# Nanobody variants against a Nitrosopumilus output domain-containing protein

Target, a Nitrosopumilus output domain-containing protein from Nitrososphaerota: MASFSVHPEDNIDKAFLAFCIEIVLLRMGMPQYEKVVSKLEKDYKTHIPECDKNPEALKRVLQEIFGDAYGDILNEIKEEIGDVGSKKYYTDFIFAMTK

Starting nanobody, numbered sequentially along the chain: QVQLQESGGGLVQAGGSLRLSCAASGGTSGLKNMAWFRQAPGKAREFAAGINLRGDSTDYEDSVKGRFTISRDNAKNTMYLQMNSLKPEDTAVYYCAASEIVLSNFRTSTSAIYYWGKGTQVTVSS

A model of the two together, with the target as the first chain:
């Protein structure tokens, strides 16, 4: 039996991180959300579900659009992640967004 | 969708007081910060006072500290700005602002503020 193993928690973590990022951006307003998505696609050829693999693109887009509010946005994402944020998957993402 | 409506503006003599109100309606349960900004004729819109709706911490522009008090009534979804010892320099349109994310520094975070009211005029005569 050949199986393509994708660990359930890996898929869940990826989906949850994307959800946390998107919900925070949507709280900032649909035009702000659309601006982020558009700039990620146009300037970096990426989208929010792939931000675990390319956090630098998201960081730069958020800094370019929101400037000094970047730190507050990152803190909101941390708050949405909540208790699971101590897991390495999330701490690696947050470290990359902070550096 | 959140809507903000200011009221309570008007003409007052220097040394007088006014109380501004900002009524929030629509999907207000997600609001985390509210603030008052003001814009004097020919000047940029500037921060006056802000409040964090989760912990009720407040912040004030230096020129209004001790004279202005921001507060809110959770039951009515209404924010207030009590303005005492008014000066002619306080003459401006006062705007209510709100955000669904926590903003640590309202002065530098205006790009992240999505909801704005139409404003209410305050005129302080000498």
């Amino acid at each position: 039996m050949a199986s393509f193993s994708v660990h359930p928690e890996d898929n869940i973590d990826k989906a949850f991180l994307a959800f946390c990022i998107e919900i925070v951006l949507l709280r900032m307003g649909m035009p702000q959300y659309e601006k982020v998505v558009s700039k990620l696609e146009k300037d970096y050829k990426t989208h929010i579900p792939e931000c675990d693999k390319n956090p630098e693109a998201l960081k730069r887009v958020l800094q370019e659009i929101f400037g000094d509010a970047y730190g507050d946005i990152l803190n909101e994402i941390k708050e949405e992640i909540g208790d699971v944020g101590s897991k390495k998957y999330y701490t690696d993402f947050i470290f990359a967004m902070t550096k | 969708q959140v809507q903000l409506q200011e009221s309570g503006g008007g003409l007052v003599q220097a040394g007088g007081s006014l109380r501004l109100s900002c009524a929030a309606s629509g999907g207000t349960s997600g609001l985390k910060n509210m603030a008052w900004f003001r814009q004097a004729p020919g000047k940029a819109r500037e921060f006056a006072a802000g409040i964090n709706l989760r912990g009720d911490s407040t912040d004030y522009e230096d020129s209004v500290k001790g004279r202005f008090t921001i507060s809110r009534d959770n039951a009515k979804n209404t924010m207030y700005l009590q303005m005492n010892s008014l000066k002619p320099e306080d003459t401006a349109v006062y705007y209510c602002a709100a955000s669904e994310i926590v903003l640590s520094n309202f002065r530098t975070s205006t790009s992240a503020i999505y909801y704005w009211g139409k404003g209410t005029q305050v005129t302080v005569s000498s």

All structures and binding outcomes described here were computed, and none was measured in an experiment.

## CDR3 along the target's D72 and M28–P31

The first variant carried S104L in the binder's CDR3, where serine had hydrogen-bonded to the target's D72 through both backbone and side chain. It was a poorer predicted binder than the starting design. No reliable complex emerged, but leucine cannot donate a side-chain hydrogen bond, which may explain the loss.

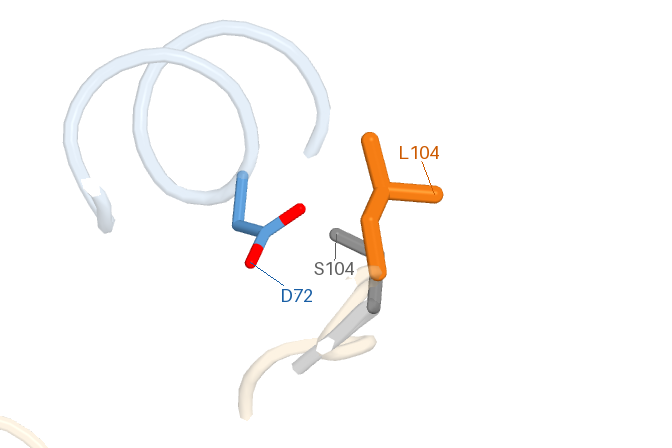
The binder's S104L beside the target's D72, with the old side chain in gray, the new one in orange and target residues in blue. The close-ups each come from a single predicted structure, whose polar contacts are dashed; the text goes by what most predictions agree on, which may be fewer bonds.

I101R and Y114R were tested together. The binder's I101 had rested against the target's M28 and E76, and Y114 against M28, G29 and P31. The pair gave a poorer predicted binder, with an uncertain placement. Charged side chains may suit the nonpolar M28 badly, although neither mutation could be blamed individually.

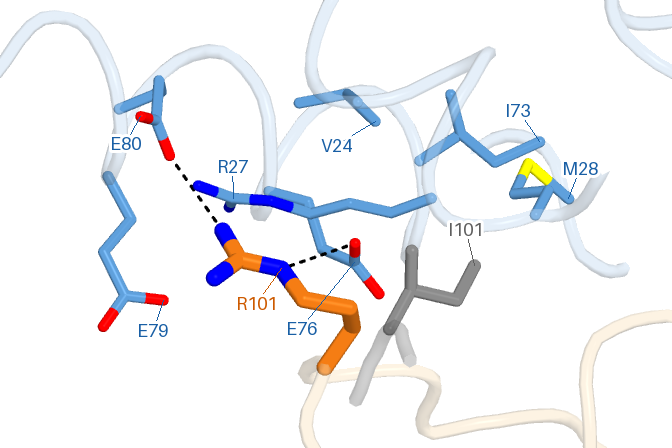
I101R among target residues including R27, M28, I73 and E76.

S104G removed the binder side chain that had bonded to the target's D72. The result was a poorer predicted binder that could not be positioned reliably. Since both a larger residue and a smaller one fell short, the serine hydroxyl probably mattered more than size.

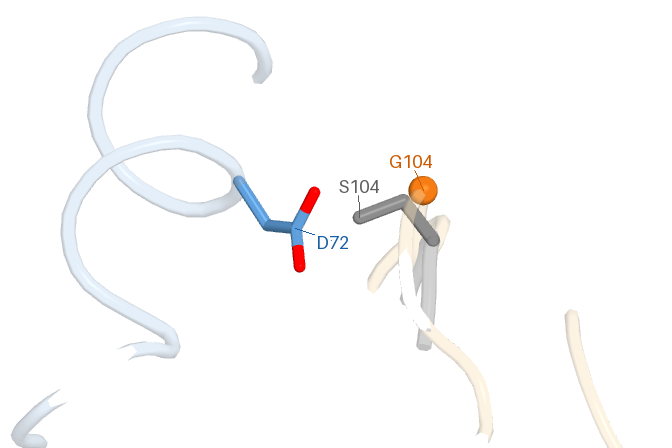
S104G next to the target's D72.

Y114D replaced the binder's aromatic ring at the target's M28, G29 and P31 with a short acid. This variant was a poorer predicted binder, and its binding mode was unresolved. Aspartate probably could not cover this largely nonpolar patch as tyrosine had.

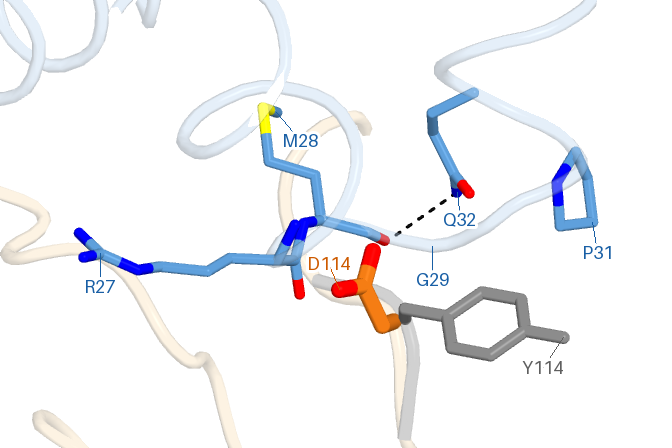
Y114D near the target's R27, M28, G29, P31 and Q32.

T110S trimmed a methyl group from a CDR3 residue that had made no consistent contact with the target. As a predicted binder, the variant was about level with the starting design, which was retained. Serine did not engage the target either, so the interface presumably had little to gain or lose.

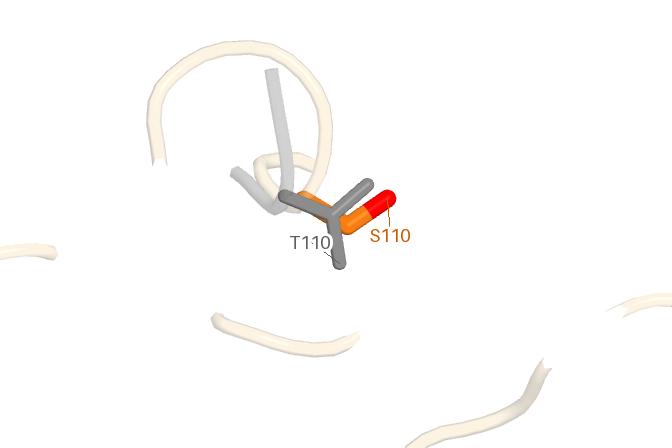
T110S, with no target residue close enough to be drawn.

## CDR1 and CDR3 around the target's E76, F66 and R27

The next variant combined K32R and I101E. In the binder's CDR1, K32 had formed a salt bridge with the target's E76 while lying near the like-charged R27, and I101 had touched the target's M28 and E76. A poorer predicted binder resulted, without a dependable structure. Glutamate at 101 might be repelled by E76, but the larger arginine could also have contributed.

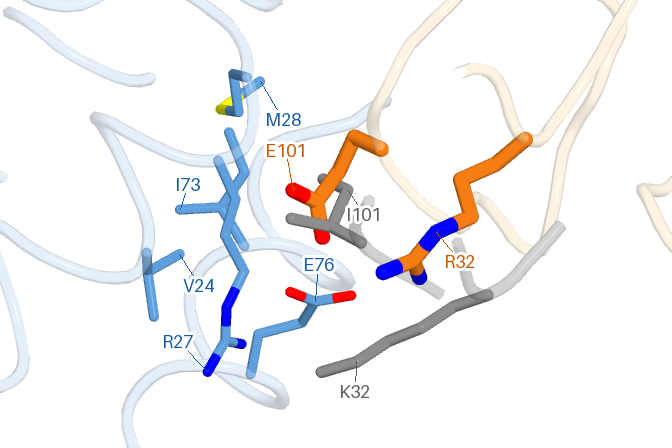
I101E and K32R near target residues including R27, M28 and E76.

V102Q was paired with T110F. The binder's V102 had leaned on the target's E76 and bonded to it through the backbone, whereas T110 had no lasting contact. This variant was a better predicted binder and became the best design so far. Q102 kept the backbone bond, and F110 settled against the target's F66 and G67.

The nanobody also moved on the target. Its I101 gained contact with R27 and D72, and its L103 with D72, while its S111 lost a backbone bond to Q32 and its Y114 left M28 and G29. Aromatic contact with F66 was a plausible source of the gain, but the two mutations were not separated.

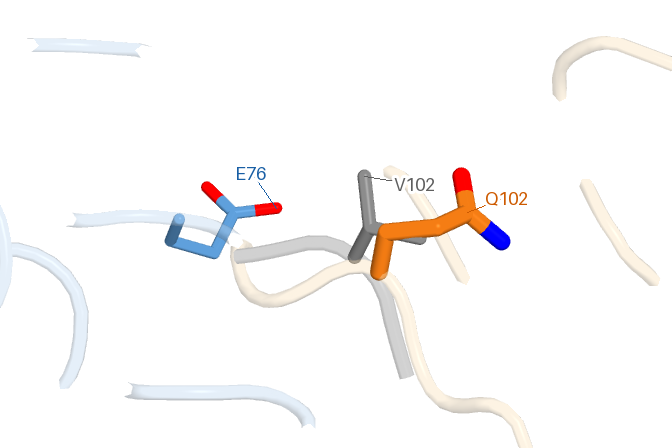
V102Q beside the target's E76.

On this new background, S104G was combined with Y115L. The binder's S104 had bonded to the target's D72, and Y115 to the backbone of the target's R27. The variant was a far poorer predicted binder, and no credible arrangement was found. Both mutations removed a hydroxyl that probably helped to locate the loop. S104G had already been unfavorable alone, so the share due to Y115L was unclear.

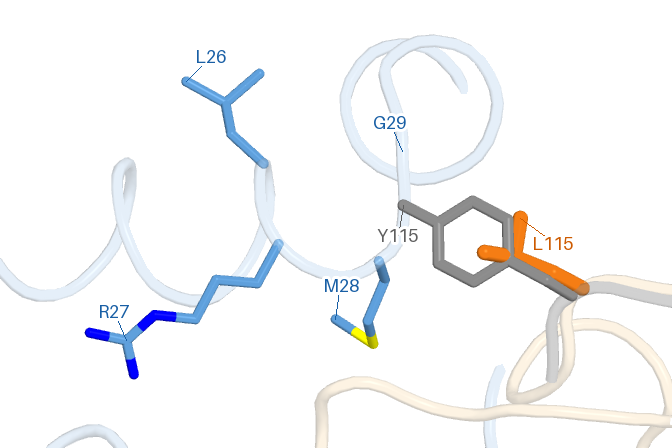
Y115L alongside the target's L26, R27, M28 and G29.

Y115D alone exchanged the binder tyrosine bonded to the target's R27 backbone for an acid. It made a poorer predicted binder than the best design so far. D115 only grazed the target's M28 and Q32, and the binder's I101 lost contact with R27. Aspartate probably lacked both the reach and the hydrogen-bond donor that tyrosine supplied.

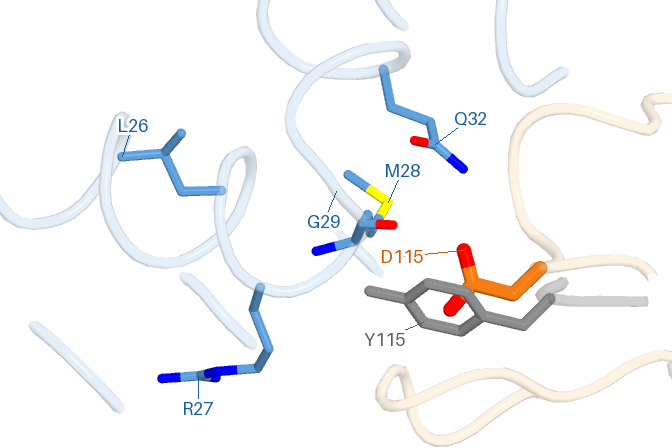
Y115D near the target's L26–G29 stretch and Q32.

K32R was then tested with F110L. The binder's K32 had paired with the target's E76 close to R27, and F110 had lain against the target's F66 and G67. Together the mutations produced a far poorer predicted binder, whose position remained uncertain. Losing the aromatic ring may have been costly, but K32R was never tested alone and could not be cleared.

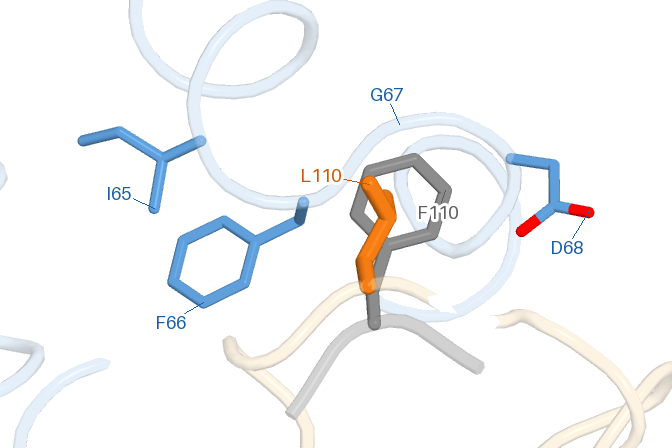
F110L by the target's I65, F66, G67 and D68.

## CDR3 facing the target's D68–I73 and R27–Q32

L103N put a polar amide in place of the binder leucine that had touched the target's D72. The variant was a far poorer predicted binder, with no trustworthy model of the complex. One contact hardly explained so large a drop, and leucine may also have supported the shape of CDR3.

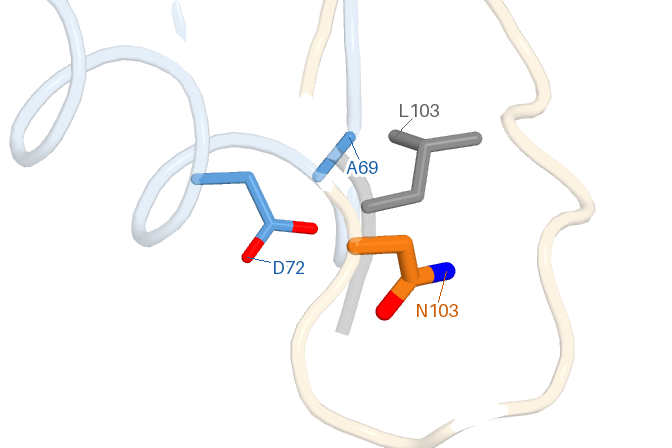
L103N, with the variant laid onto the earlier design's pose, near the target's A69 and D72.

E100L removed the charge from a binder residue that had lain against the target's R27. This was a poorer predicted binder. Leucine still touched R27, but the binder's Y115 lost its hydrogen bond to the R27 backbone and gained contact with the target's M28. A bulky nonpolar side chain may have interfered with polar bonding along this stretch of backbone.

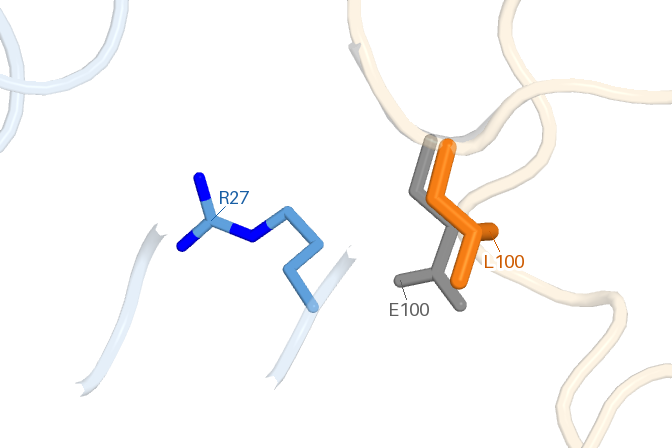
E100L beside the target's R27.

Q102L and I113L came next, in one variant. The binder's Q102 had made a backbone hydrogen bond to the target's E76, and I113 had nestled among the target's M28, A69 and I73. The combination was a far poorer predicted binder and could not be placed with confidence. A backbone bond does not require glutamine, so altered loop shape or a poor fit at 113 was possible, but the cause was not isolated.

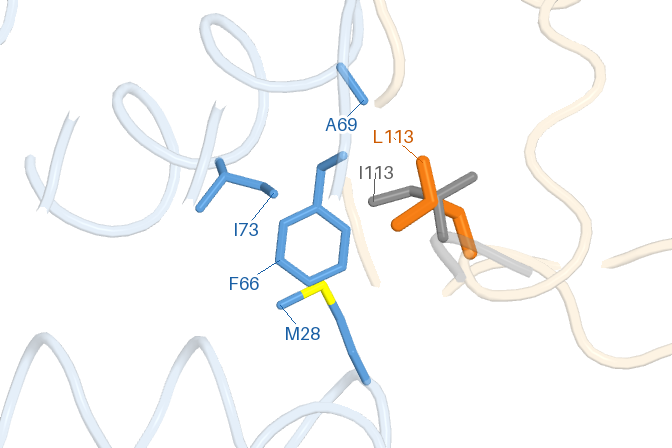
I113L among the target's M28, F66, A69 and I73.

T108G deleted the binder side chain that had hydrogen-bonded to the target's D68. A far poorer predicted binder followed, with no well-defined binding mode. The loss of a hydroxyl partner for the carboxylate, perhaps compounded by glycine's flexibility, was the likely reason.

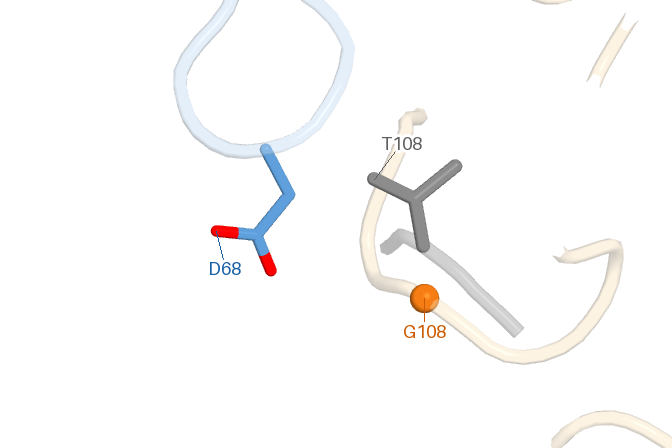
T108G next to the target's D68.

E100S replaced the binder glutamate lying against the target's R27 with a small, neutral residue. The variant was a far better predicted binder and took over as the best design so far. S100 still touched R27 and now hydrogen-bonded to the backbone of the target's R27 and M28.

The binder's Y115 gained contact with the target's M28 and G29. Its I101 reached I73 but left R27, its L103 left D72, and its K32 no longer sat near the positive charge of R27. A short hydroxyl side chain apparently let the loop approach the target backbone and bond to it, which neither glutamate nor leucine had done.

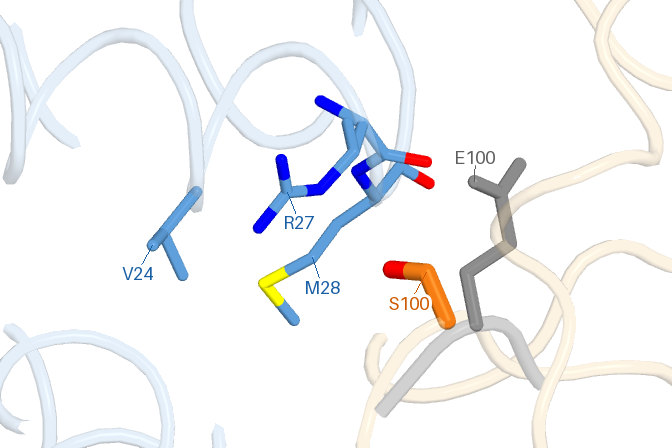
E100S near the target's V24, R27 and M28.

With S100 in place, Y114H changed a binder residue that by then only brushed the target's Q32. It was a far poorer predicted binder. Histidine made more contact than tyrosine had, touching the target's G29, P31 and Q32, but the nanobody sat differently. Its T108 pressed against D68, its I101 lost D72 and I73, its F110 lost F66, and its K32 returned near R27. The local gain seemed to come at the expense of more valuable contacts elsewhere.

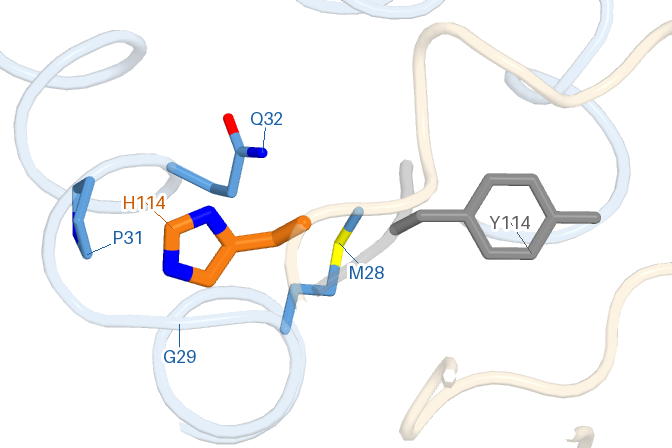
Y114H near the target's M28, G29, P31 and Q32.

S100D put an acid where the binder's serine had bonded to the backbone of the target's R27 and M28. Despite the nearby arginine, this was a far poorer predicted binder, and its placement was unreliable. Aspartate cannot donate a side-chain hydrogen bond to a backbone carbonyl, so the site probably favored a small donor over an opposite charge.

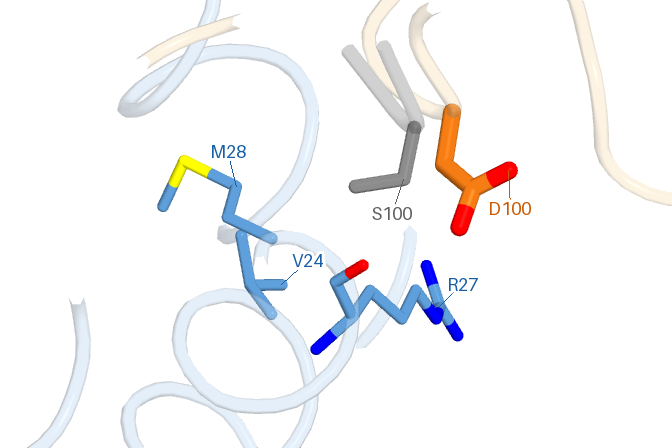
S100D near the target's V24, R27 and M28.

## The target's F66–I73 surface and the binder's CDR1

I113V shortened a binder side chain that was then touching the target's A69 and I73. This yielded a better predicted binder, which became the best design so far. Valine lay against the target's F66 instead, and the binder's N105 gained a hydrogen bond to the target's D68. The smaller branched residue may have allowed CDR3 to seat more snugly.

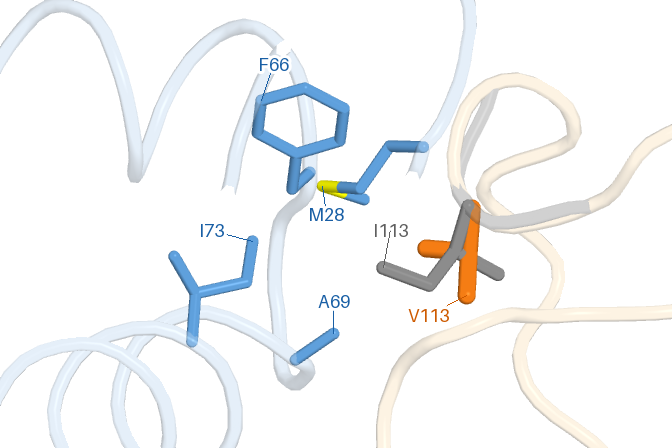
I113V among the target's M28, F66, A69 and I73.

S29F placed an aromatic ring at a position in the binder's CDR1 that had no persistent target contact. The variant was neither a clearly better nor a clearly poorer predicted binder, and it was not carried forward. F29 also failed to engage the target, while the binder's Q1 lost contact with the target's G29. The added ring presumably had no target surface to cover.

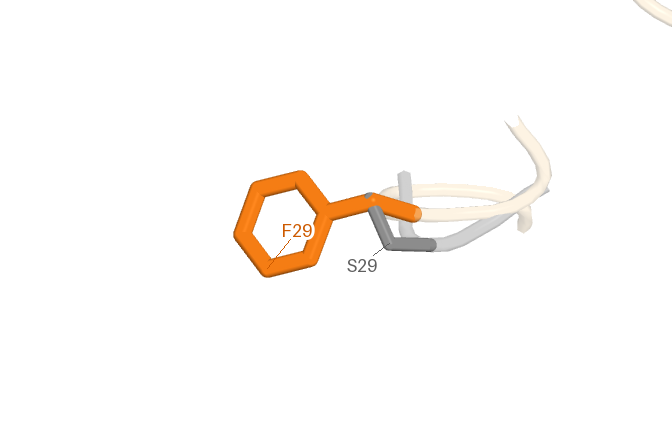
S29F, with no target residue near enough to be drawn.

## The interface as a whole

The best design overall carried E100S, V102Q, T110F and I113V. It was a far better predicted binder than the starting nanobody, and its interface was modelled with confidence.

Final sequence: QVQLQESGGGLVQAGGSLRLSCAASGGTSGLKNMAWFRQAPGKAREFAAGINLRGDSTDYEDSVKGRFTISRDNAKNTMYLQMNSLKPEDTAVYYCAASSIQLSNFRTSFSAVYYWGKGTQVTVSS

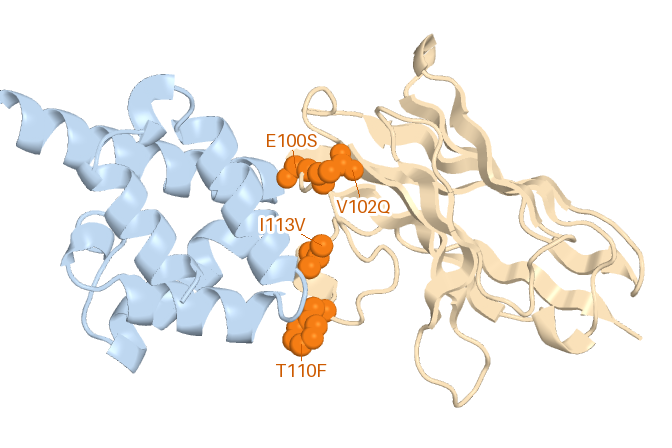
The whole final complex, with the target in pale blue, the binder in pale orange and the side chains that differ from the start as orange spheres.

The predictions favored an interface built mainly from CDR3, with neutral hydrogen-bonding side chains facing the target's backbone and acidic residues. The binder's S100 and Y115 bonded to the target backbone at R27–G29, S104 to D72, and N105 and T108 to D68. The binder's K32 supplied a salt bridge to the target's E76, which Q102 also held through its backbone.

Nonpolar side chains were favored between these polar anchors: isoleucine at binder position 101 against the target's M28 and I73, and compact valine at 113 against F66. Phenylalanine at 110 also covered F66, although it was only tested alongside other mutations. The binder's L103 and Y114 were worth keeping even where their direct contacts were sparse.

The predictions argued against removing the hydroxyls at binder positions 104 and 108, placing an acid or leucine at 100, and introducing aspartate at 114 or 115. Charged residues at 101 also fared poorly, though only in paired mutations. Near the target's R27, the predictions favored a small side chain that could bond to the backbone over one that matched the arginine's charge.